Variants of a nanobody against a clostridial PTS IIA component

The starting design was a nanobody (VHH) of 122 residues, modelled against the glucitol/sorbitol-specific IIA component of a PTS system from Clostridia. It sat across a patch of helices, strands and loops, touching the target with all three CDRs and part of its framework. All structures and binding outcomes here came from a structure prediction model, and none was measured in an experiment.

Target sequence: MMKYEVTVVDIGELAKKFFNEGTVVLFSKKEMPLEMKEISVMHNGGKLYEDIKAGDKLYIGEKVYTVTAVGEKANSNLRLMGHVCLKFDNEKSAKMPGYIHLERDSEPFCIEIGQKIRVES

Starting nanobody: DVQLVESGGGLVQPGGSLRLSCAASGFTDPKFLMGWFRQAPGKEREFIGAIIVDAGLTFYAVSVKGRFTISRDNSKNTLYLQMNSLRPEDTAVYYCAAITPDYSRGKQTDYWGQGTLVTVSS

Predicted starting complex, target first:
Amino acid sequence: MMKYEVTVVDIGELAKKFFNEGTVVLFSKKEMPLEMKEISVMHNGGKLYEDIKAGDKLYIGEKVYTVTAVGEKANSNLRLMGHVCLKFDNEKSAKMPGYIHLERDSEPFCIEIGQKIRVES
Amino acid sequence: DVQLVESGGGLVQPGGSLRLSCAASGFTDPKFLMGWFRQAPGKEREFIGAIIVDAGLTFYAVSVKGRFTISRDNSKNTLYLQMNSLRPEDTAVYYCAAITPDYSRGKQTDYWGQGTLVTVSS
């Protein structure tokens, strides 16, 4: 079941530095405070049809990652602002309320403008 | 009632350091973003830096990167701005701000402190 799908429309210069650490600050471009532009992966907006939970699959383009934990505010922030902090760190329990934790793999991590970010059960 | 109260402003010589505090109280919703802004006389308000509260991630304007550091104490009710290598152009009123998601109204709400004056002068 598809839960979420957005298209990356802009990427701040500082956001690319966080990719090496496995951190992605996702934000709806329309809802984003202007001050967060430089650190954000910005998207065109989309509906969250069902709460994201551990075991779901997150796609960035063709790459797939299993969700390992979800913070208590992650789904609410995603619905309200299109915002979540994605952490590719294999953590099985949420470290912060605004995190979604995902599998980390050994391949180079990158996101490009025009790619889709999708979540499916 | 939601309140943000800045303190720690004052007169400091160029090259000096100063630590500002922002005490937050009365918040019923989690704070999403907390940050510092400044306004020099005759200028527009300028973003300094912020922390994404539910992620612990800090970020800064280019003008202060490497000189200013944002931190929070263990209580998470106080935001700090450590300012090092101060310059005359850092002279301004410094404001603390917070953004909360208002889930019941489906929107974000901004809160601002009253400001604390920092003067960098010989």

Residues are numbered sequentially along each chain, without an antibody numbering scheme. In CDR1, Phe32 lay among the target's Phe27, Met36, Met81 and His83, and Leu33 rested on target Pro33 and Met36. In CDR2, Ile52, Leu57 and Phe59 between them covered target Phe18, Met36 and Ile39, while Asp54 and Ala55 ran alongside target Pro97 to Tyr99. CDR3 reached target Pro33 through Ile99, the helix bearing Asn77 and Leu80 through Tyr103, and Glu31 and Met81 through Gln108. Framework residues Phe37 and Phe47 leaned on target Glu35.

Each step mutated the parent sequence, meaning the best design up to that point, and was compared with it.

Step 1 combined P30N and F32R in CDR1, and the model found the variant far less likely to bind. In the parent, Pro30 had only grazed target Lys73, whereas Phe32 had been surrounded by target Phe27, Met36, Met81 and His83. The variant could not be placed reliably, so there were no new contacts to read. A charged arginine probably suited that largely nonpolar site poorly, although the two mutations were not tested separately.

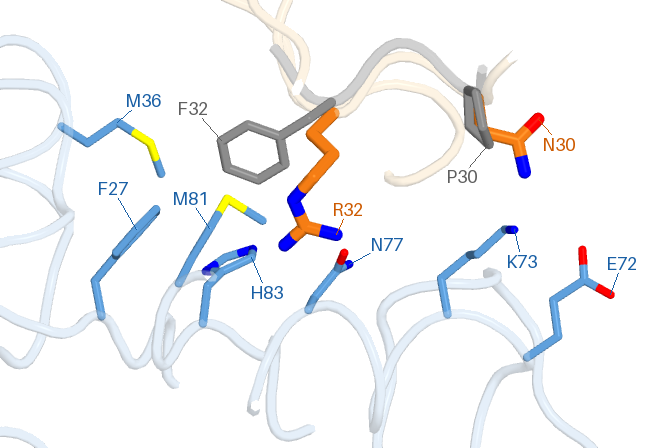
F32R and P30N, with the variant laid onto the earlier design's pose near target Phe27, Met36, Lys73, Met81 and His83, showing old side chains in gray, new ones in orange and target residues in blue. Each close-up shows one of several predicted models, with close polar atoms joined by dashes; the text follows the consensus of the predictions, so the two can differ.

In step 2, D54I in CDR2 made predicted binding far less likely. Asp54 had hydrogen bonded to target Asn77, lain against Pro97 and Gly98, and paired its backbone with that of Gly98. With isoleucine, the model settled on no dependable arrangement. This branched, nonpolar side chain cannot form the hydrogen bond to Asn77, and it may also have fitted badly beside the target loop.

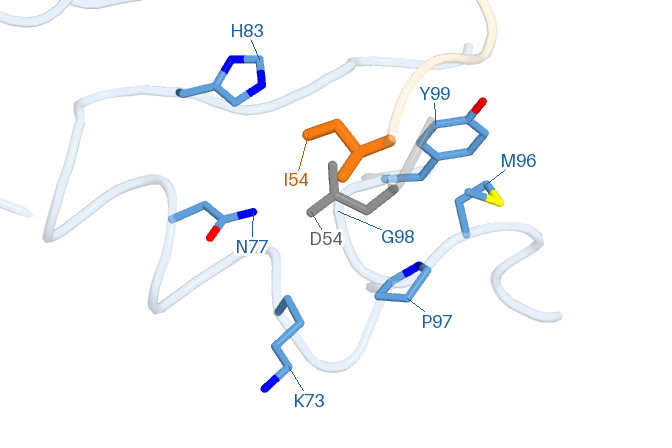
D54I beside target Lys73, Asn77, His83 and the stretch from Met96 to Tyr99.

Step 3 tried F32H alone, which left the nanobody far less likely to bind, by the model. The position of the variant on the target was uncertain. Histidine keeps a flat ring but is smaller and more polar than phenylalanine, so the result suggested that the site formed by target Phe27, Met36, Met81 and His83 preferred a fully hydrophobic ring.

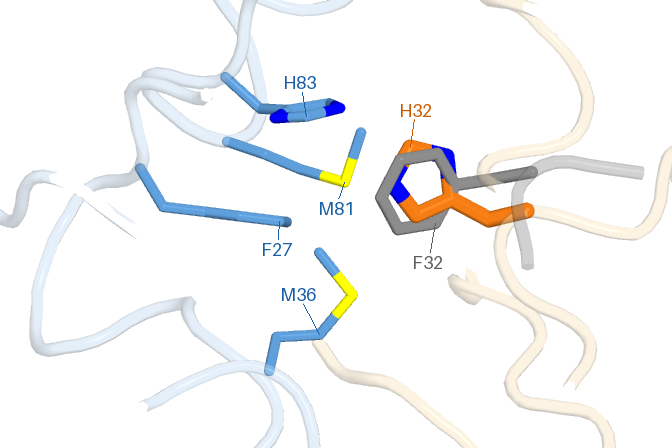
F32H among target Phe27, Met36, Met81 and His83.

Step 4 paired F32H with G106L in CDR3. Binding was again predicted to be far less likely, and no trustworthy complex emerged. Gly106 had made only glancing contact with target Leu80, and whatever a leucine might have added there did not make up for the histidine at position 32.

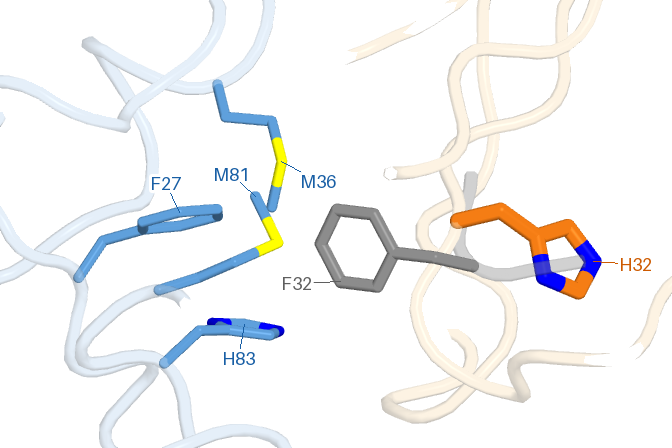
The F32H mutation of this pair, with target Phe27, Met36, Met81 and His83.

With G56N in CDR2, step 5 was about as likely to bind as the parent, according to the model. Gly56 had scarcely reached target Met96, and the asparagine lay against it. The added contact apparently counted for little, and the starting design remained the parent sequence.

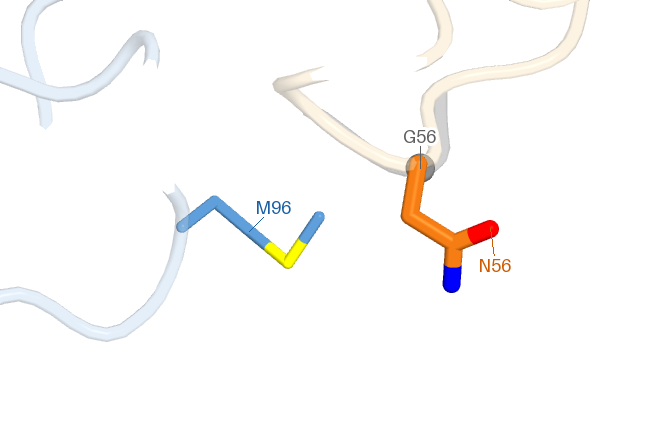
G56N next to target Met96.

Step 6 introduced D110R in CDR3, and the model judged it far more likely to bind. Asp110 had held no steady contact with the target. Arg110 formed a salt bridge with target Glu35, and the nanobody's Leu33 now packed against that glutamate too. The mutation replaced a short acidic side chain with a long basic one, which plausibly gave a charge partner to a glutamate already flanked by the nanobody's Phe37 and Phe47. D110R was carried forward in the new parent sequence.

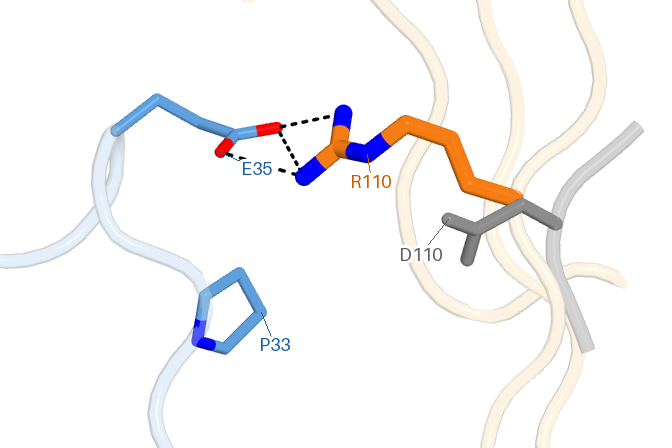
D110R with target Pro33 and Glu35.

Step 7 put F32H and D54L on this parent, and the pair was less likely to bind, by the model. His32 kept target Phe27, Met81 and His83 but lost Met36. Leu54 touched target Lys73 and Pro97 and kept the backbone hydrogen bond with Gly98, but gave up the bond to Asn77. The nanobody's Leu33 also came away from target Glu35. Unlike earlier variants at these positions, this one still had a defined pose, perhaps because Arg110 helped hold it. Neither mutation was kept.

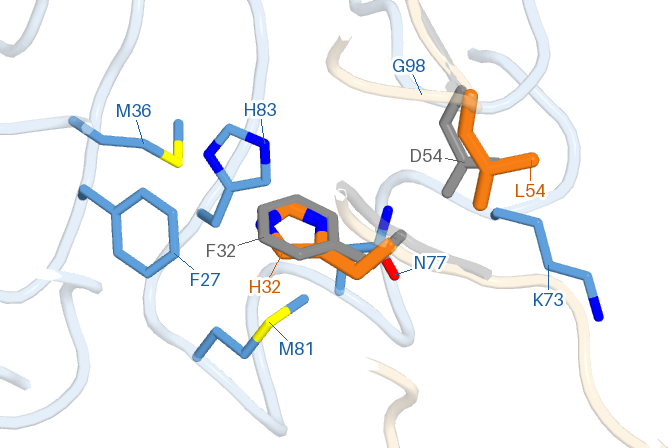
D54L and F32H with target Phe27, Met36, Lys73, Asn77, Met81, His83 and Gly98.

L57K in CDR2, the mutation of step 8, sharply lowered the modelled likelihood of binding. Leu57 had rested on target Phe18. The lysine still did so, and it added contact with target Thr23 and a salt bridge with Glu21, but it also came near the positive charge of target Lys87. The whole nanobody shifted. It picked up some contacts elsewhere, while its Leu33, Phe47 and Asp54 lost their holds on target Pro33, Glu35 and Asn77, respectively. The new salt bridge seemed not to repay the nearby repulsion and the rearrangement.

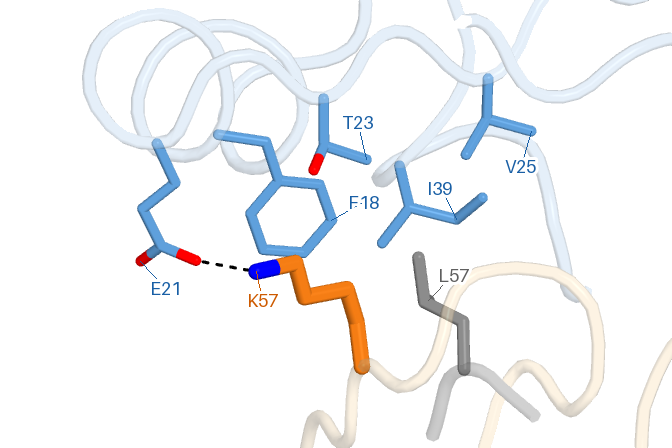
L57K near target Phe18, Glu21, Thr23, Val25 and Ile39.

Step 9 made two mutations in CDR3, P101V and Q108M, and the result was more likely to bind, by the model. Pro101 had only brushed target Leu80 and Met81, whereas Val101 packed against Met81. Gln108 had touched that same methionine and hydrogen bonded to the backbone of target Glu31. Met108 lost the hydrogen bond and lay against both residues. Better nonpolar cover of Met81 was a reasonable explanation, though neither mutation could be credited alone. Both joined D110R in the parent sequence.

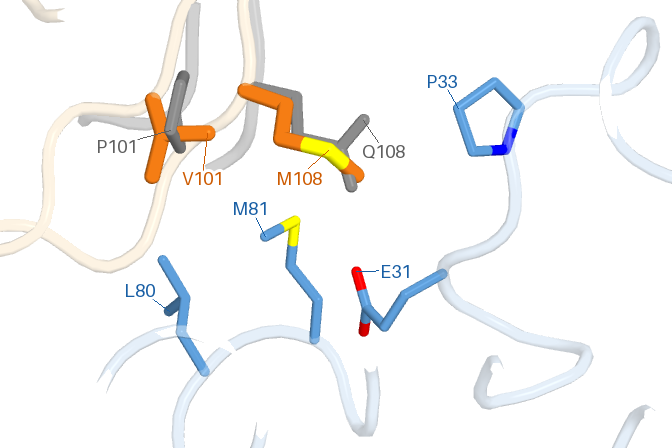
Q108M and P101V with target Glu31, Pro33, Leu80 and Met81.

In step 10, R110W gave a variant that the model rated less likely to bind. Tryptophan still lay against target Glu35 but could not replace the salt bridge, and the nanobody's Leu33 lost contact with target Pro33 and Glu35. Bulk at position 110 appeared to be an incomplete substitute for positive charge, and arginine stayed.

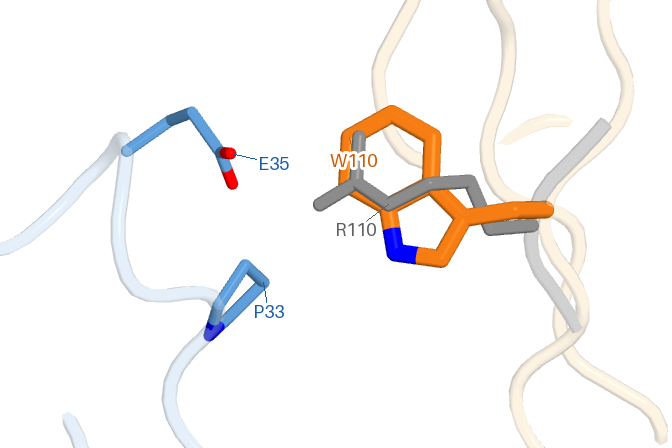
R110W beside target Pro33 and Glu35.

Step 11 combined L33K in CDR1 with G106R in CDR3, and predicted binding became far less likely. Leu33 had touched target Pro33, Glu35 and Met36. Lys33 lost the proline, kept the other two and formed a salt bridge with Glu35. Arg106 packed against target Leu80, which the glycine had hardly reached, and hydrogen bonded to the backbone of target Arg79. These mostly added contacts did not account for so large a drop. One possibility was the cost of burying a lysine beside a glutamate that already had a partner.

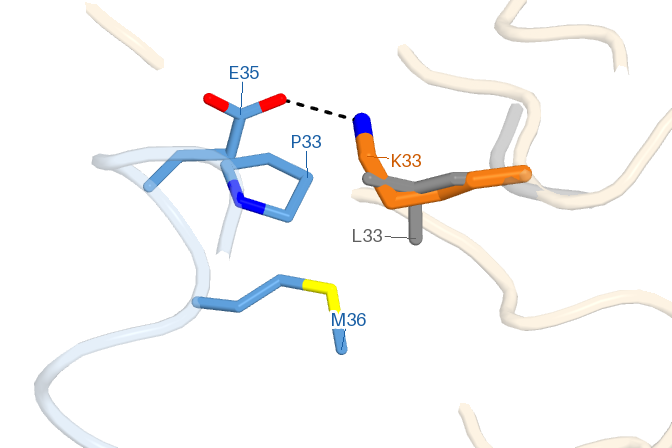
L33K with target Pro33, Glu35 and Met36.

G106A and R110H came together in step 12, and the model put the variant far below the parent in likelihood of binding. Ala106 rested on target Leu80, while His110 made a hydrogen bond to target Glu35 in place of the salt bridge. The nanobody's Phe59 gained contact with Glu35, and its Leu33 left target Pro33. Histidine is shorter than arginine and mostly neutral, so the lost charge pair was a likely contributor, as with tryptophan, but a share for G106A could not be excluded.

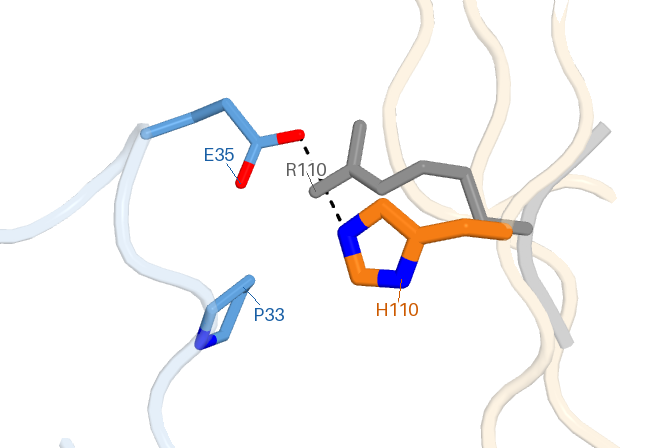
R110H next to target Pro33 and Glu35.

Step 13 tried Y103E in CDR3, with essentially no change in the predicted likelihood of binding. Tyr103 had lain against target Ser76 and Leu80 and hydrogen bonded to Asn77. The glutamate kept only Leu80 of these and formed a salt bridge with target Lys73. Either the exchange was an even one or the position mattered little. The parent kept its tyrosine.

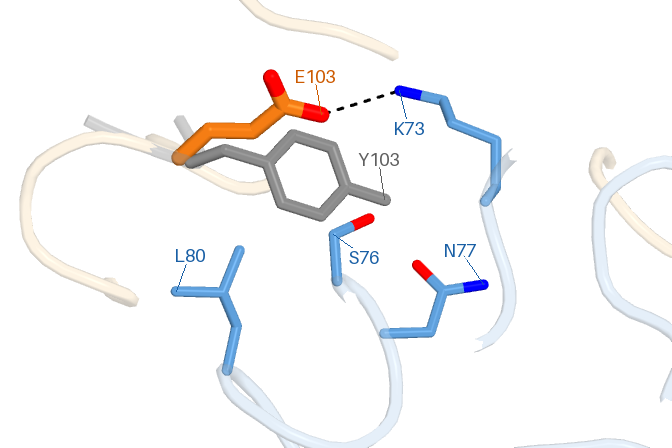
Y103E with target Lys73, Ser76, Asn77 and Leu80.

Step 14 shortened the same side chain with Y103A, and the variant was again about as likely to bind as the parent, by the model. Alanine retained only a faint touch on target Leu80. Since the tyrosine's packing and hydrogen bond could be removed with nothing in their place, position 103 seemed to contribute little despite its contacts. The parent sequence was unchanged.

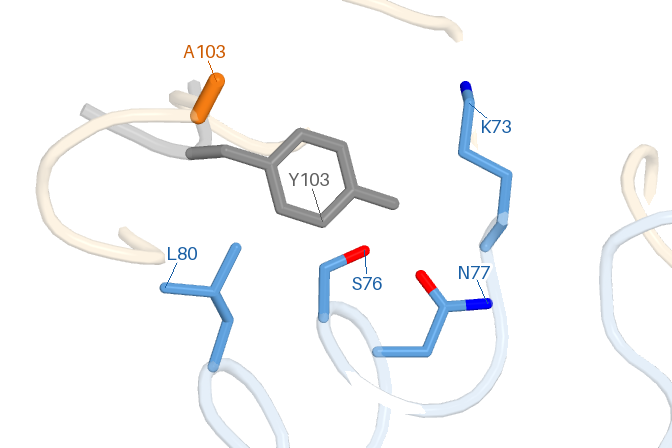
Y103A beside target Lys73, Ser76, Asn77 and Leu80.

In step 15, L33W in CDR1 and I99M in CDR3 made the nanobody far less likely to bind in the model. Trp33 touched only target Glu35, losing the leucine's contacts with Pro33 and Met36. Met99 sat on target Pro33 as the isoleucine had, and the nanobody's Met108 drew away from target Glu31. The contacts hinted that tryptophan was too large for the space at position 33, although it was not tested alone.

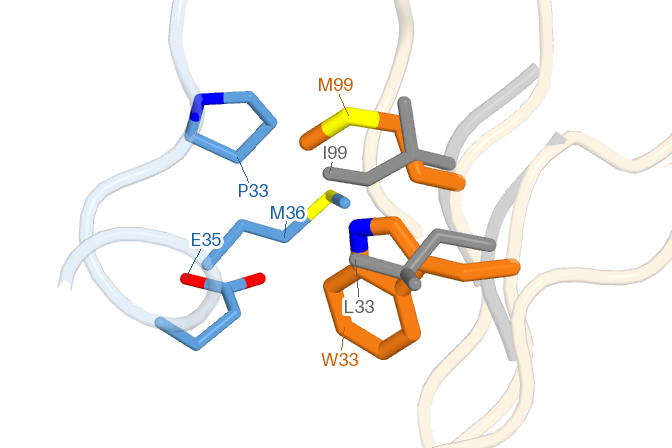
L33W and I99M with target Pro33, Glu35 and Met36.

Step 16 introduced A55Y in CDR2 and V101Y in CDR3, a pair computed to be far less likely to bind. Tyr55 kept the alanine's contacts with target Cys85 and Tyr99, added Gly98 and His83, and hydrogen bonded to the histidine. Tyr101 kept target Met81 and reached Leu80, bonding to its backbone. Elsewhere, the nanobody's Leu33, Phe37 and Met108 lost target Pro33, Glu35 and Glu31, respectively, while its Phe59 and Met108 found new partners. The local gains did not explain the outcome, but two large rings may have pushed the rest of the interface out of its earlier fit.

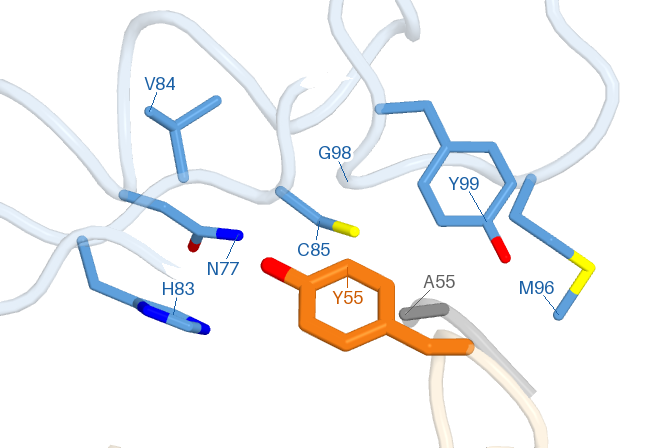
A55Y among target Asn77, His83, Cys85, Met96, Gly98 and Tyr99.

The best design overall was the parent sequence from step 9, which carried P101V, Q108M and D110R. By the model, it was far more likely to bind than the starting design, and its interface was predicted with confidence.

Final nanobody: DVQLVESGGGLVQPGGSLRLSCAASGFTDPKFLMGWFRQAPGKEREFIGAIIVDAGLTFYAVSVKGRFTISRDNSKNTLYLQMNSLRPEDTAVYYCAAITVDYSRGKMTRYWGQGTLVTVSS

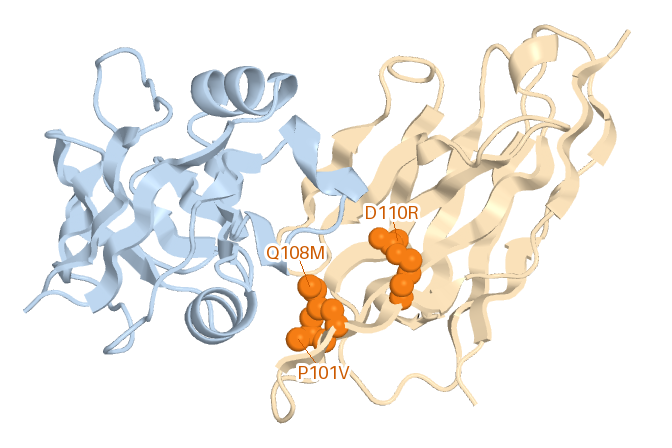
The whole final complex, with the target in pale blue, the nanobody in pale orange and the side chains that differ from the start as orange spheres.

Taken together, the predictions favored a hydrophobic centre with a few well-placed polar partners. Nanobody position 32 did best with phenylalanine against target Phe27, Met36, Met81 and His83. Position 54 did best with an aspartate bonded to target Asn77, and position 110 with an arginine paired with target Glu35. Leucine was preferred at position 57, against target Phe18, and probably at position 33, against Pro33 and Met36. Valine at 101 and methionine at 108 were favored as a pair around target Met81, while nanobody positions 56 and 103 tolerated the substitutions tried.

The predictions argued against a polar or charged residue at position 32, a nonpolar one at 54, lysine at 57 and loss of the positive charge at 110. On the evidence of paired mutations only, they also disfavored lysine or tryptophan at 33 and tyrosines at 55 and 101. Extra salt bridges and hydrogen bonds brought no predicted benefit in variants that lost existing packing around target Pro33.